# Nanobody design against a cupin domain protein

The target is a cupin domain protein from Candidatus Methanofastidiosa.

Target sequence: MPFKNLKDIEEKVIYPGYKAKFIHSENITLAHWTIEEGSSFPEHFHENEQILSVLEGKLELRIGDKTKILKQGEAAIIPPYIAHSGKAIKKTNAIDVFYPLRRDYF

Starting nanobody, numbered sequentially along the chain: EVQLVESGGGLVQPGGSLRLSCVGSGRFLGIRGQGWYRQAPGQEPEFLARISASGRTDYADSVKGRFTISRDLAKSTVYLQMDYLKPEDTAVYYCNAEGIFAPDDAWGQGTQVTVSS

The two are predicted to dock like this:
């Protein structure tokens, strides 16, 4: 079924304070994140290229040696295998896009 | 599912060298670090070496200067170069990958290393 409604998608807790609803295509995973204020995500890497776009709130993001607080309308590109971590300065809603798809989120 | 497969073990004489490989398949939520451990019969697992997400390395004192951890991320492979091997290094060697949560760590099935004359 090509049409999706977020209200029909189970929200998953991925890490304390990090919840998401996932949409998987053949090649891509899209995540709708709800991130609680003050919540940190540990430094890690994965094979997937990632684009993170902040829709609301403030998210501090470290990518390799670079750090920035992203706000509404700002985005980041995280290359494959590059270490990254995050901290929500404010409650944040964001979209992540991953290629190839993140089967680990299924 | 995530799977790790070790290889490169075998029989070697004291003073010899071996290079272990750990090939990963499947997908993690995210990798915080990767490491090597060993276990001799009847003993607890012993930490040997770790490489962090950003590439920083740490070694147990018992192997520092003799063992080197490295990786090729494009090949999903972690290596352990073992030099100047001693009979005390005889054990099953395991690689691991640390997930976002500690309970999500993945372990290989192990590869036997035997150092004997």
């Amino acid at each position: 079924m090509p049409f999706k409604n977020l209200k029909d998608i189970e929200e998953k807790v991925i890490y304390p304070g990090y919840k998401a609803k996932f949409i998987h295509s053949e090649n891509i995973t899209l995540a709708h994140w709800t991130i609680e204020e003050g919540s940190s995500f540990p430094e890690h890497f994965h094979e997937n290229e990632q684009i993170l776009s902040v829709l609301e709130g403030k998210l501090e993001l470290r990518i390799g040696d670079k750090t920035k607080i992203l706000k509404q309308g700002e985005a980041a590109i995280i290359p494959p295998y590059i270490a990254h971590s995050g901290k929500a300065i404010k409650k944040t809603n964001a979209i992540d896009v991953f290629y190839p798809l993140r089967r680990d989120y299924f | 599912e995530v799977q790790l497969v070790e290889s490169g073990g075998g029989l070697v004489q004291p003073g010899g060298s071996l290079r272990l490989s750990c090939v990963g398949s499947g997908r993690f939520l995210g990798i915080r670090g990767q490491g090597w451990y060993r276990q001799a019969p009847g003993q607890e697992p012993e930490f040997l070496a770790r490489i962090s997400a950003s590439g920083r390395t740490d070694y147990a004192d018992s192997v520092k200067g003799r063992f080197t951890i490295s990786r090729d991320l494009a090949k999903s492979t972690v290596y352990l170069q073992m030099d100047y091997l001693k009979p005390e290094d005889t054990a099953v060697y395991y690689c691991n990958a640390e997930g976002i949560f500690a309970p999500d760590d993945a372990w290989g099935q192990g590869t036997q290393v035997t150092v004997s004359s």

All structures and outcomes here are computed predictions that no experiment has tested.

## Mutant 1

Q: The parent, meaning the best design so far, is initially the starting nanobody. Its CDR1 residues Ile31 and Arg32 rest on the target's Phe45 and Pro42, respectively, and Phe101 in CDR3 lies against the target's Ile14 and Tyr15. What follows from changing isoleucine 31 to methionine, arginine 32 to glutamate and phenylalanine 101 to isoleucine?

A: Predicted affinity is much lower, so the parent stays. The mutant has no reliable placement on the target, and the effects of the reshaped side chains and the charge reversal cannot be separated.

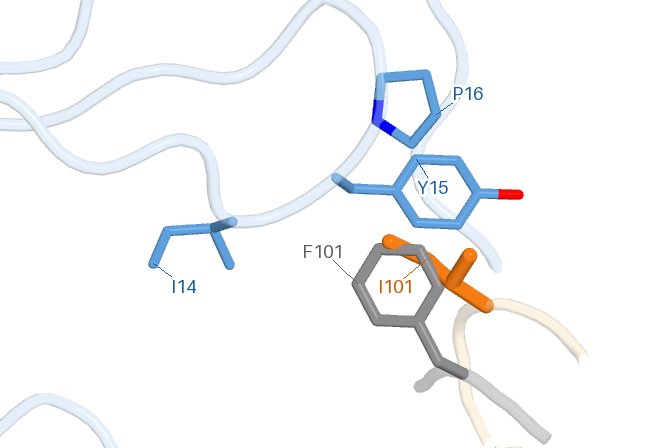
Phenylalanine 101 to isoleucine near the target's Ile14, Tyr15 and Pro16, with the old side chain gray, the new one orange and target residues blue. Dashes in these pictures mark polar contacts in a single prediction; some don't hold up in repeat predictions, and the text doesn't count them.

## Mutant 2

Q: In CDR1, Phe28 grazes the target's Arg102 and Asp104, Ile31 shares a backbone hydrogen bond with the target's Phe45, and Gln34 brushes that same residue. How does the nanobody fare with phenylalanine 28 to tyrosine, isoleucine 31 to tryptophan and glutamine 34 to tyrosine?

A: It is expected to be a far weaker binder and is dropped. No dependable pose emerges. Three larger side chains may be more than this loop can accommodate.

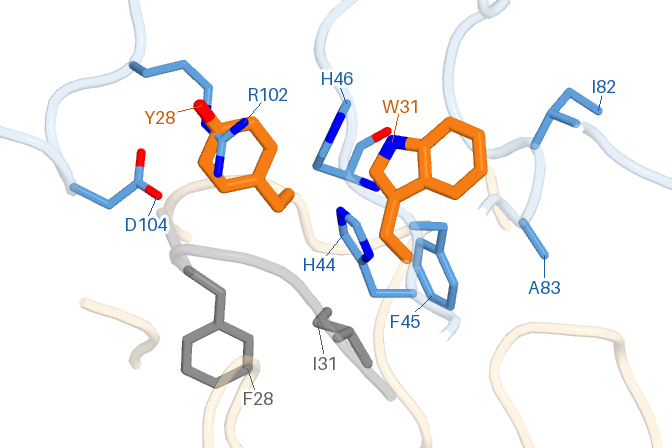
Isoleucine 31 to tryptophan and phenylalanine 28 to tyrosine, overlaid on the parent's pose near the target's His44, Phe45, Arg102 and Asp104.

## Mutant 3

Q: In CDR3, Ile100 touches the target's Tyr15, Phe41, Pro42 and His44, and Phe101 its Ile14 and Tyr15. The binder's Ile31 holds the target's Phe45. What do isoleucine 31 to proline, isoleucine 100 to methionine and phenylalanine 101 to serine do?

A: They leave predicted affinity lower, and the parent is kept. The nanobody docks differently: Pro31 meets the target's Ile14, Tyr15 and Phe41, Met100 meets its His44 and Phe45, and Ser101 only skims its Phe45 and Tyr81. Proline has no backbone NH and serine gives up a hydrophobic ring, either of which could undermine the original arrangement.

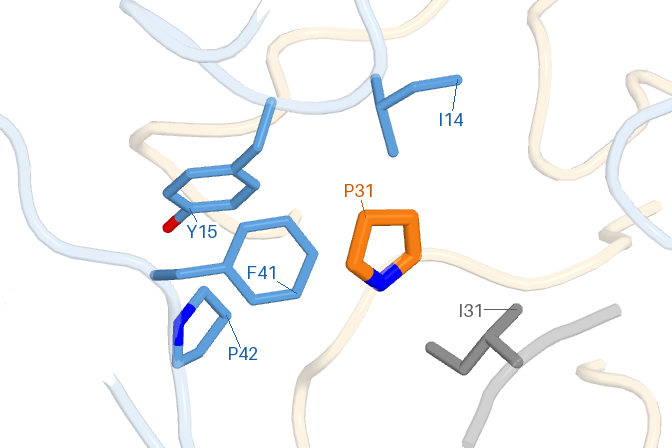
Isoleucine 31 to proline near the target's Ile14, Tyr15, Phe41 and Pro42, with the parent overlaid on the mutant's pose.

## Mutant 4

Q: The binder's Phe28 lightly touches the target's Arg102 and Asp104, Ile31 sits on its Phe45, and Ile100 nestles among its Tyr15, Phe41, Pro42 and His44. What comes of phenylalanine 28 to tyrosine, isoleucine 31 to tyrosine and isoleucine 100 to leucine?

A: A much weaker binder is expected, so none is kept. The pose is uncertain. A large ring at position 31 may crowd the interface, but this mutant does not isolate it.

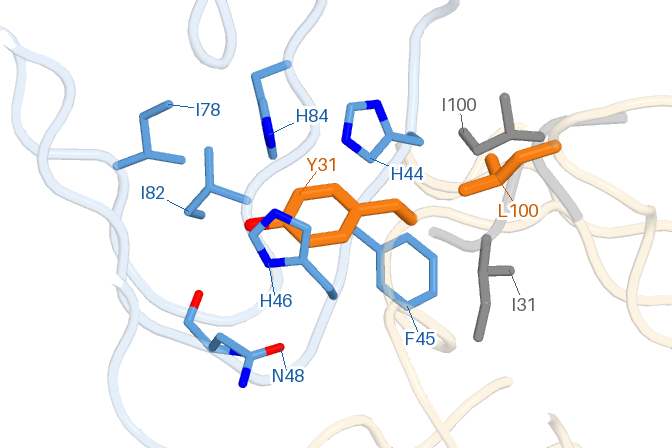
Isoleucine 100 to leucine and isoleucine 31 to tyrosine, overlaid on the parent's pose near the target's His44, Phe45 and His46.

## Mutant 5

Q: Leu29 in CDR1 contacts the target's Ile14 and Tyr105 and has backbone hydrogen bonds with its Arg102 and Asp104. The binder's Arg32 leans on the target's Pro42, and Gln34 grazes its Phe45. What is the effect of leucine 29 to isoleucine, arginine 32 to alanine and glutamine 34 to glutamate?

A: Predicted affinity is far lower, and the parent stands. There is no trustworthy complex to inspect. Altered branching, a shortened side chain and a more negative loop could each contribute.

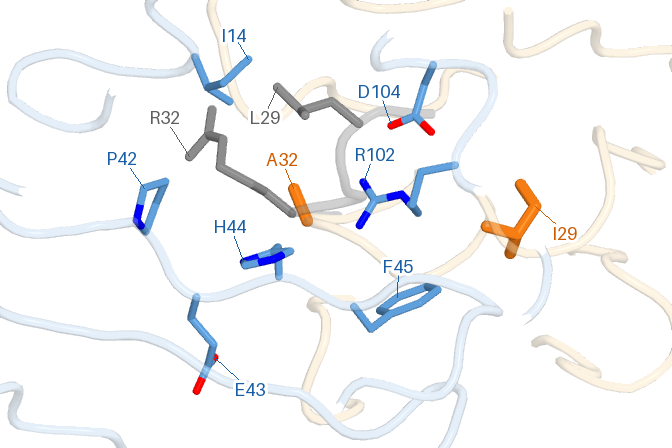
Leucine 29 to isoleucine and arginine 32 to alanine, overlaid on the parent's pose near the target's Ile14, Pro42, Arg102 and Asp104.

## Mutant 6

Q: Arg27 in CDR1 forms a salt bridge with the target's Glu47 and lies against its Arg103 and Asp104. Ser54 in CDR2 skims the target's Glu43 and Ala83, while Ile31 engages its Phe45. What happens with arginine 27 to tryptophan, isoleucine 31 to asparagine and serine 54 to arginine?

A: This mutant is expected to be a much weaker binder and is set aside. Its position on the target is unresolved. Tryptophan cannot make the salt bridge and asparagine is a poor hydrophobic partner, so there are at least two plausible causes.

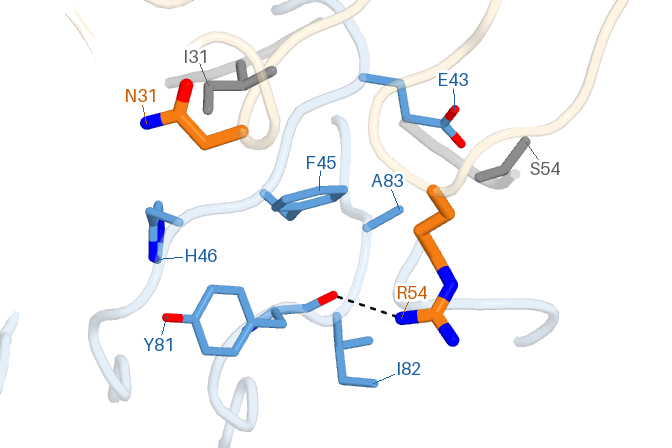
Isoleucine 31 to asparagine and serine 54 to arginine near the target's Glu43, Phe45 and Ala83.

## Mutant 7

Q: Gly30 in CDR1 makes only faint contact with the target's His44, Phe45 and Arg102. What does glycine 30 to arginine do alone?

A: Predicted affinity is much lower, leaving the parent in place. Arg30 reaches the target's His44, makes a backbone hydrogen bond with its Phe45 and forms a salt bridge with its Asp104. However, it also sits near the target's positively charged Arg102, and the binder's Phe101 loses contact with the target's Ile14. Repulsion and disturbed packing probably outweigh the new bonds.

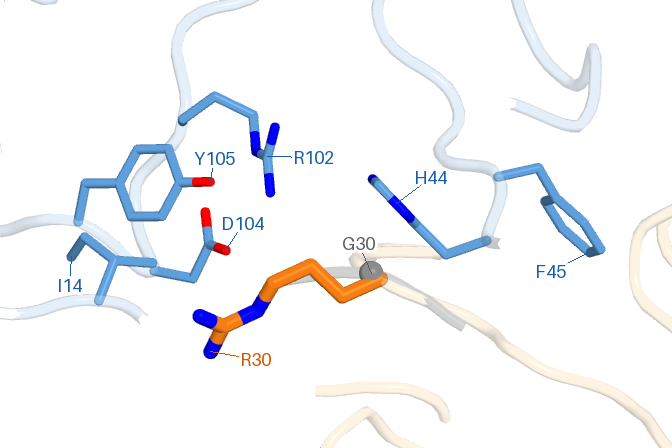
Glycine 30 to arginine near the target's His44, Phe45, Arg102 and Asp104.

## Mutant 8

Q: The binder's Leu29 contacts the target's Ile14 and Tyr105, Ile31 its Phe45, and Phe101 its Ile14 and Tyr15. How do leucine 29 to valine, isoleucine 31 to leucine and phenylalanine 101 to leucine turn out?

A: The result is expected to be a far weaker binder, and it is discarded. No convincing pose is found. All three positions remain hydrophobic, which suggests that size or shape matters for at least one.

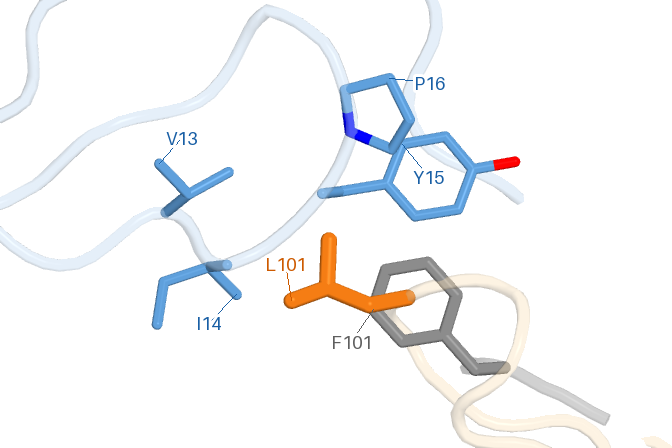
Phenylalanine 101 to leucine near the target's Ile14, Tyr15 and Pro16.

## Mutant 9

Q: The binder's Ile31 meets the target's Phe45 through both packing and a backbone hydrogen bond. What if the only replacement is isoleucine 31 to asparagine?

A: Predicted affinity is far lower, and the parent is retained. This replacement alone removes any reliable pose. Asparagine has the backbone groups needed for the hydrogen bond, so the loss probably comes from giving up isoleucine's shape and nonpolar surface.

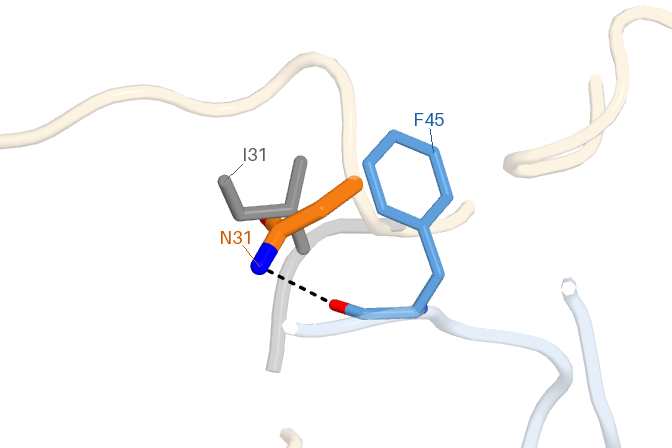
Isoleucine 31 to asparagine beside the target's Phe45.

## Mutant 10

Q: The binder's Arg27 pairs with the target's Glu47, Ile31 rests on its Phe45, and Ser54 brushes its Glu43 and Ala83. What results from arginine 27 to leucine, isoleucine 31 to leucine and serine 54 to glycine?

A: With much lower predicted affinity, the mutant is passed over. It has no well-defined pose. Removing the charge at position 27, reshaping position 31 or loosening CDR2 with glycine could each be responsible.

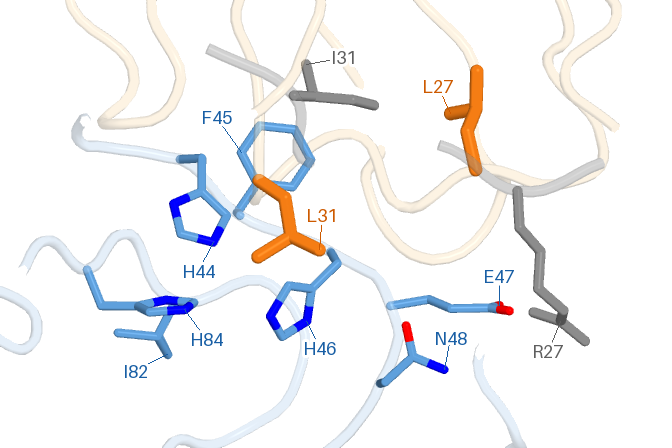
Arginine 27 to leucine and isoleucine 31 to leucine, overlaid on the parent's pose near the target's Phe45, His46 and Glu47.

## Mutant 11

Q: The binder's Ile31 lies against the target's Phe45. What does isoleucine 31 to leucine, an exchange of isomers, do by itself?

A: The mutant is expected to be a much weaker binder, so isoleucine stays. Again no dependable pose is found. Leucine is similarly hydrophobic but branches one carbon farther from the backbone. Isoleucine's early branch may fit this spot or steady the loop, and this replacement could be enough to explain mutants 8 and 10.

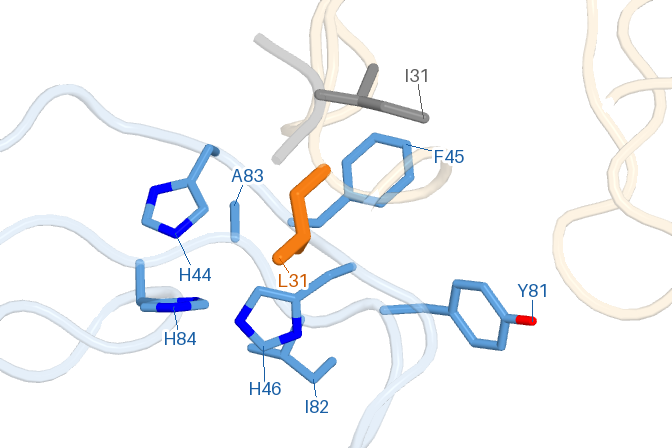
Isoleucine 31 to leucine, overlaid on the parent's pose near the target's His44, Phe45 and His46.

## Mutant 12

Q: The binder's Phe28 and Leu29 lie by the target's Arg102 and Asp104, and both Leu29 and Phe101 touch the target's Ile14. What follows from phenylalanine 28 to tyrosine, leucine 29 to phenylalanine and phenylalanine 101 to valine?

A: Predicted affinity is much lower, and the parent carries on. The docking is too uncertain to give contacts. Valine may be too short for the target's Ile14 and Tyr15, although either CDR1 replacement could also be at fault.

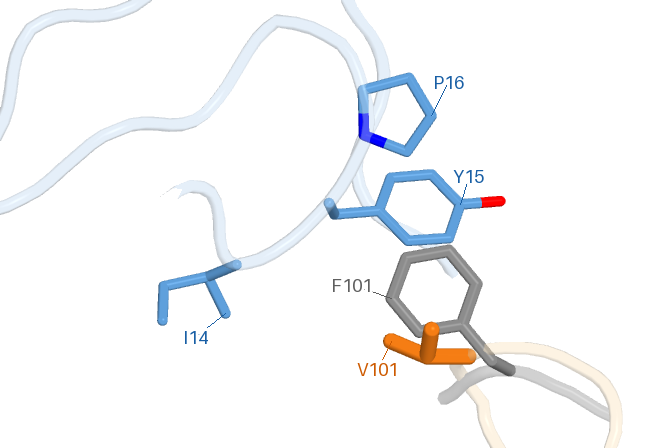
Phenylalanine 101 to valine, overlaid on the parent's pose near the target's Ile14, Tyr15 and Pro16.

## Mutant 13

Q: The binder's Leu29 rests against the target's Ile14 and Tyr105, with backbone hydrogen bonds to its Arg102 and Asp104. What does leucine 29 to tyrosine do?

A: Predicted affinity is higher, and this mutant becomes the parent. Tyr29 lies along the target's Arg102, Arg103 and Asp104, keeping the hydrogen bond to Arg102. The binder's Phe28 gains backbone hydrogen bonds with the target's Glu47 and packs against its Tyr81, which the framework residue Leu73 no longer touches. A broad ring with a polar tip plausibly suits this charged stretch and helps CDR1 settle into a better position.

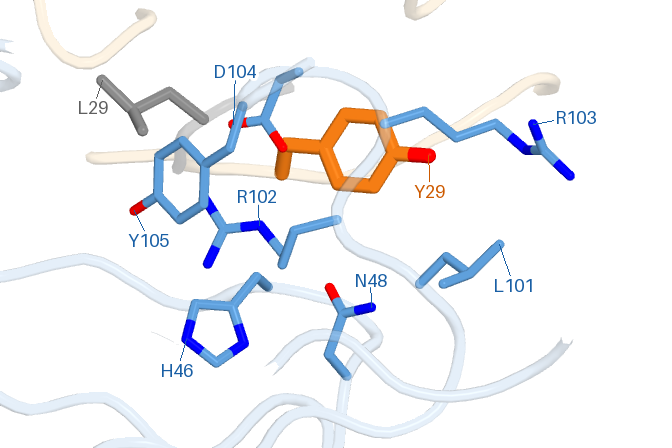
Leucine 29 to tyrosine near the target's Arg102, Arg103, Asp104 and Tyr105.

## Mutant 14

Q: In the new parent, Gly30 just brushes the target's His44, Phe45 and His46. How does glycine 30 to leucine fare?

A: It is expected to give a weaker binder and is not adopted. Leu30 contacts the target's Phe41 and His44 and makes a backbone hydrogen bond with its Phe45. Meanwhile, the binder's Tyr29 loses its hydrogen bond to the target's Arg102, and Ile100 loses the target's His44. In this parent, the added bulk seems to displace neighboring residues.

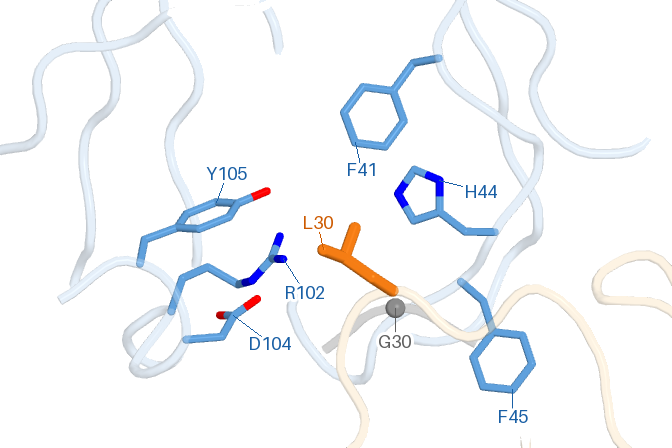
Glycine 30 to leucine near the target's Phe41, His44, Phe45 and Arg102.

## Mutant 15

Q: The binder's Phe28 now engages the target's Glu47 and Tyr81, and Tyr29 its Arg102 through Asp104. Ala53 in CDR2 sits against the target's Glu43, His44 and Phe45. What comes of phenylalanine 28 to tyrosine, tyrosine 29 to phenylalanine and alanine 53 to valine?

A: Predicted affinity is far lower, so the parent is unchanged. No reliable pose remains. Valine may overfill the space at position 53, or moving a hydroxyl from position 29 to 28 may upset CDR1.

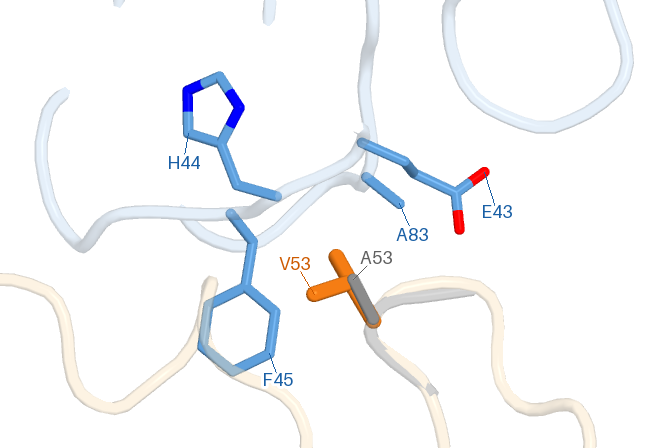
Alanine 53 to valine, overlaid on the parent's pose near the target's Glu43, His44, Phe45 and Ala83.

## Mutant 16

Q: In the current parent, Ser54 hydrogen-bonds to the target's Glu43. What is the effect of serine 54 to glutamate?

A: A much weaker binder is expected, and serine is kept. Glu54 presses against the target's Glu43, so a likely charge repulsion takes the place of a hydrogen bond. CDR1 also changes: Gly30 gains a backbone hydrogen bond with the target's Phe45, but Phe28 loses one to its Glu47 and Tyr29 loses one to its Arg102.

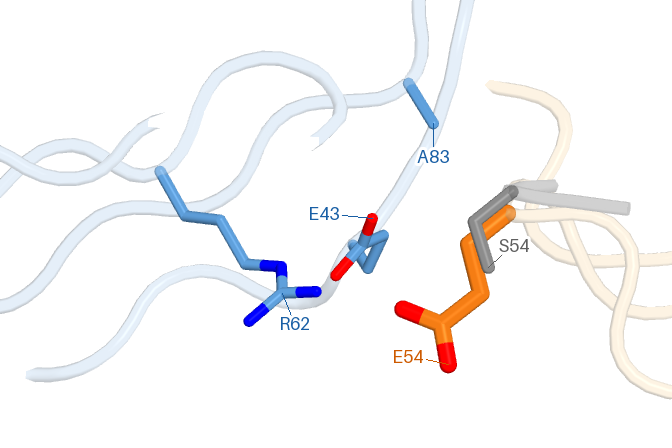
Serine 54 to glutamate near the target's Glu43, Arg62 and Ala83.

## Mutant 17

Q: The binder's Gly30 grazes the target's His44 through His46, Asp58 in CDR2 has no lasting target contact, and Ile100 touches the target's Tyr15, Pro42 and His44. What happens with glycine 30 to valine, aspartate 58 to threonine and isoleucine 100 to leucine?

A: This mutant is expected to be a stronger binder and becomes the parent, with all three replacements. Val30 packs against the target's His44, while Leu100 contacts its Tyr15, Phe41 and Pro42. Thr58 makes no steady contact, and the binder's Arg27 is no longer close to the like charge of the target's Arg103. Positions 30 and 100 may now share the aromatic surface more effectively, but no single replacement can take the credit.

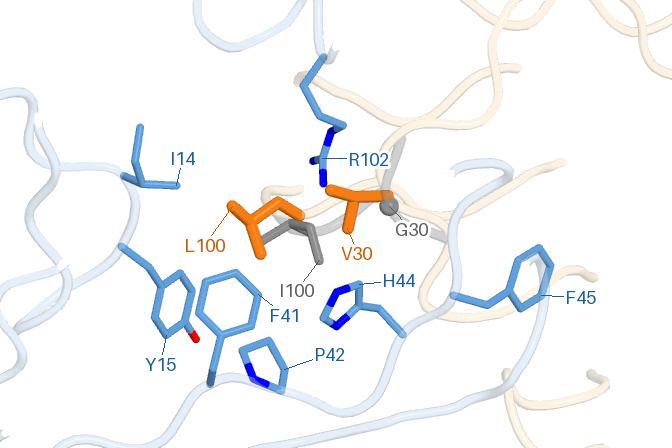
Isoleucine 100 to leucine and glycine 30 to valine near the target's Tyr15, Phe41, Pro42 and His44.

## Mutant 18

Q: The parent's Val30 rests on the target's His44. What does valine 30 to leucine do?

A: Predicted affinity is higher, and the replacement is kept. Leu30 reaches the target's Phe41 as well as His44. The binder's Leu100 adds contact with the target's Ile14, and Arg27 now packs against its salt-bridge partner, the target's Glu47.

Leu30 lowers predicted affinity in mutant 14, which differs from this one only at positions 58 and 100. Since positions 30 and 100 touch the same patch, Leu100 probably accommodates Leu30 better than Ile100 does, though a role for Thr58 is not excluded.

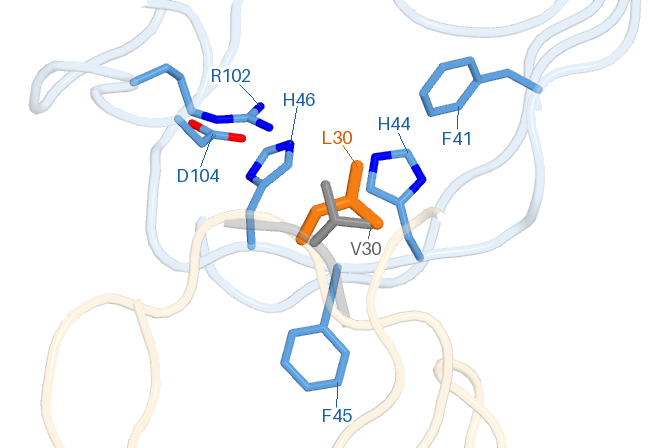
Valine 30 to leucine near the target's Phe41, His44 and Phe45.

## The best design and what the target favors

Mutant 18 is the best design, with much higher predicted affinity than the starting nanobody and a confidently modelled interface. It carries leucine 29 to tyrosine, glycine 30 to leucine, aspartate 58 to threonine and isoleucine 100 to leucine.

Final sequence: EVQLVESGGGLVQPGGSLRLSCVGSGRFYLIRGQGWYRQAPGQEPEFLARISASGRTTYADSVKGRFTISRDLAKSTVYLQMDYLKPEDTAVYYCNAEGLFAPDDAWGQGTQVTVSS

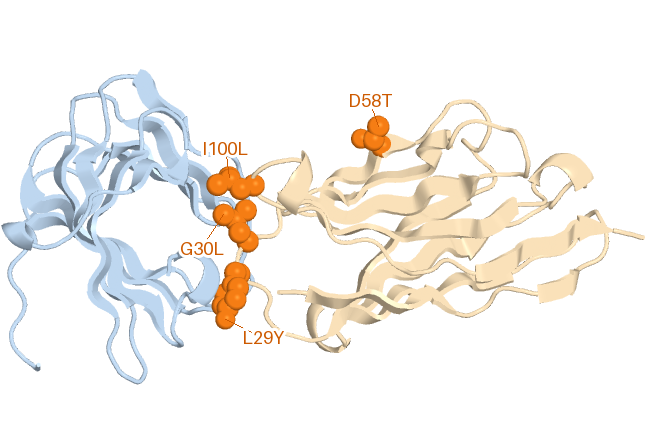
The whole final complex, with the target pale blue, the binder pale orange and side chains that differ from the start as orange spheres.

The predictions favor an interface carried mainly by CDR1. The binder's Ile31 belongs against the target's Phe45, where even leucine is a poor substitute. Tyrosine is preferred over leucine at binder position 29, along the target's Arg102 through Asp104. The binder's Arg27 supplies a positive charge for the target's Glu47, Phe28 adds backbone hydrogen bonds there and a ring against the target's Tyr81, and Arg32 rests on its Pro42. None of these three is tested alone.

The target's patch of Ile14, Tyr15, Phe41, Pro42 and His44 favors hydrophobic side chains that fit together: in the best design, the binder's Leu30 and Leu100, with Phe101 alongside. In CDR2, small residues appear to suit the surface, with Ala53 against the target's Glu43 through Phe45 and Ser54 hydrogen-bonding to Glu43.

The predictions argue against replacing the binder's Ile31, placing arginine at position 30 near the target's Arg102, placing glutamate at position 54 beside the target's Glu43, and choosing a bulky residue at position 30 without regard to position 100.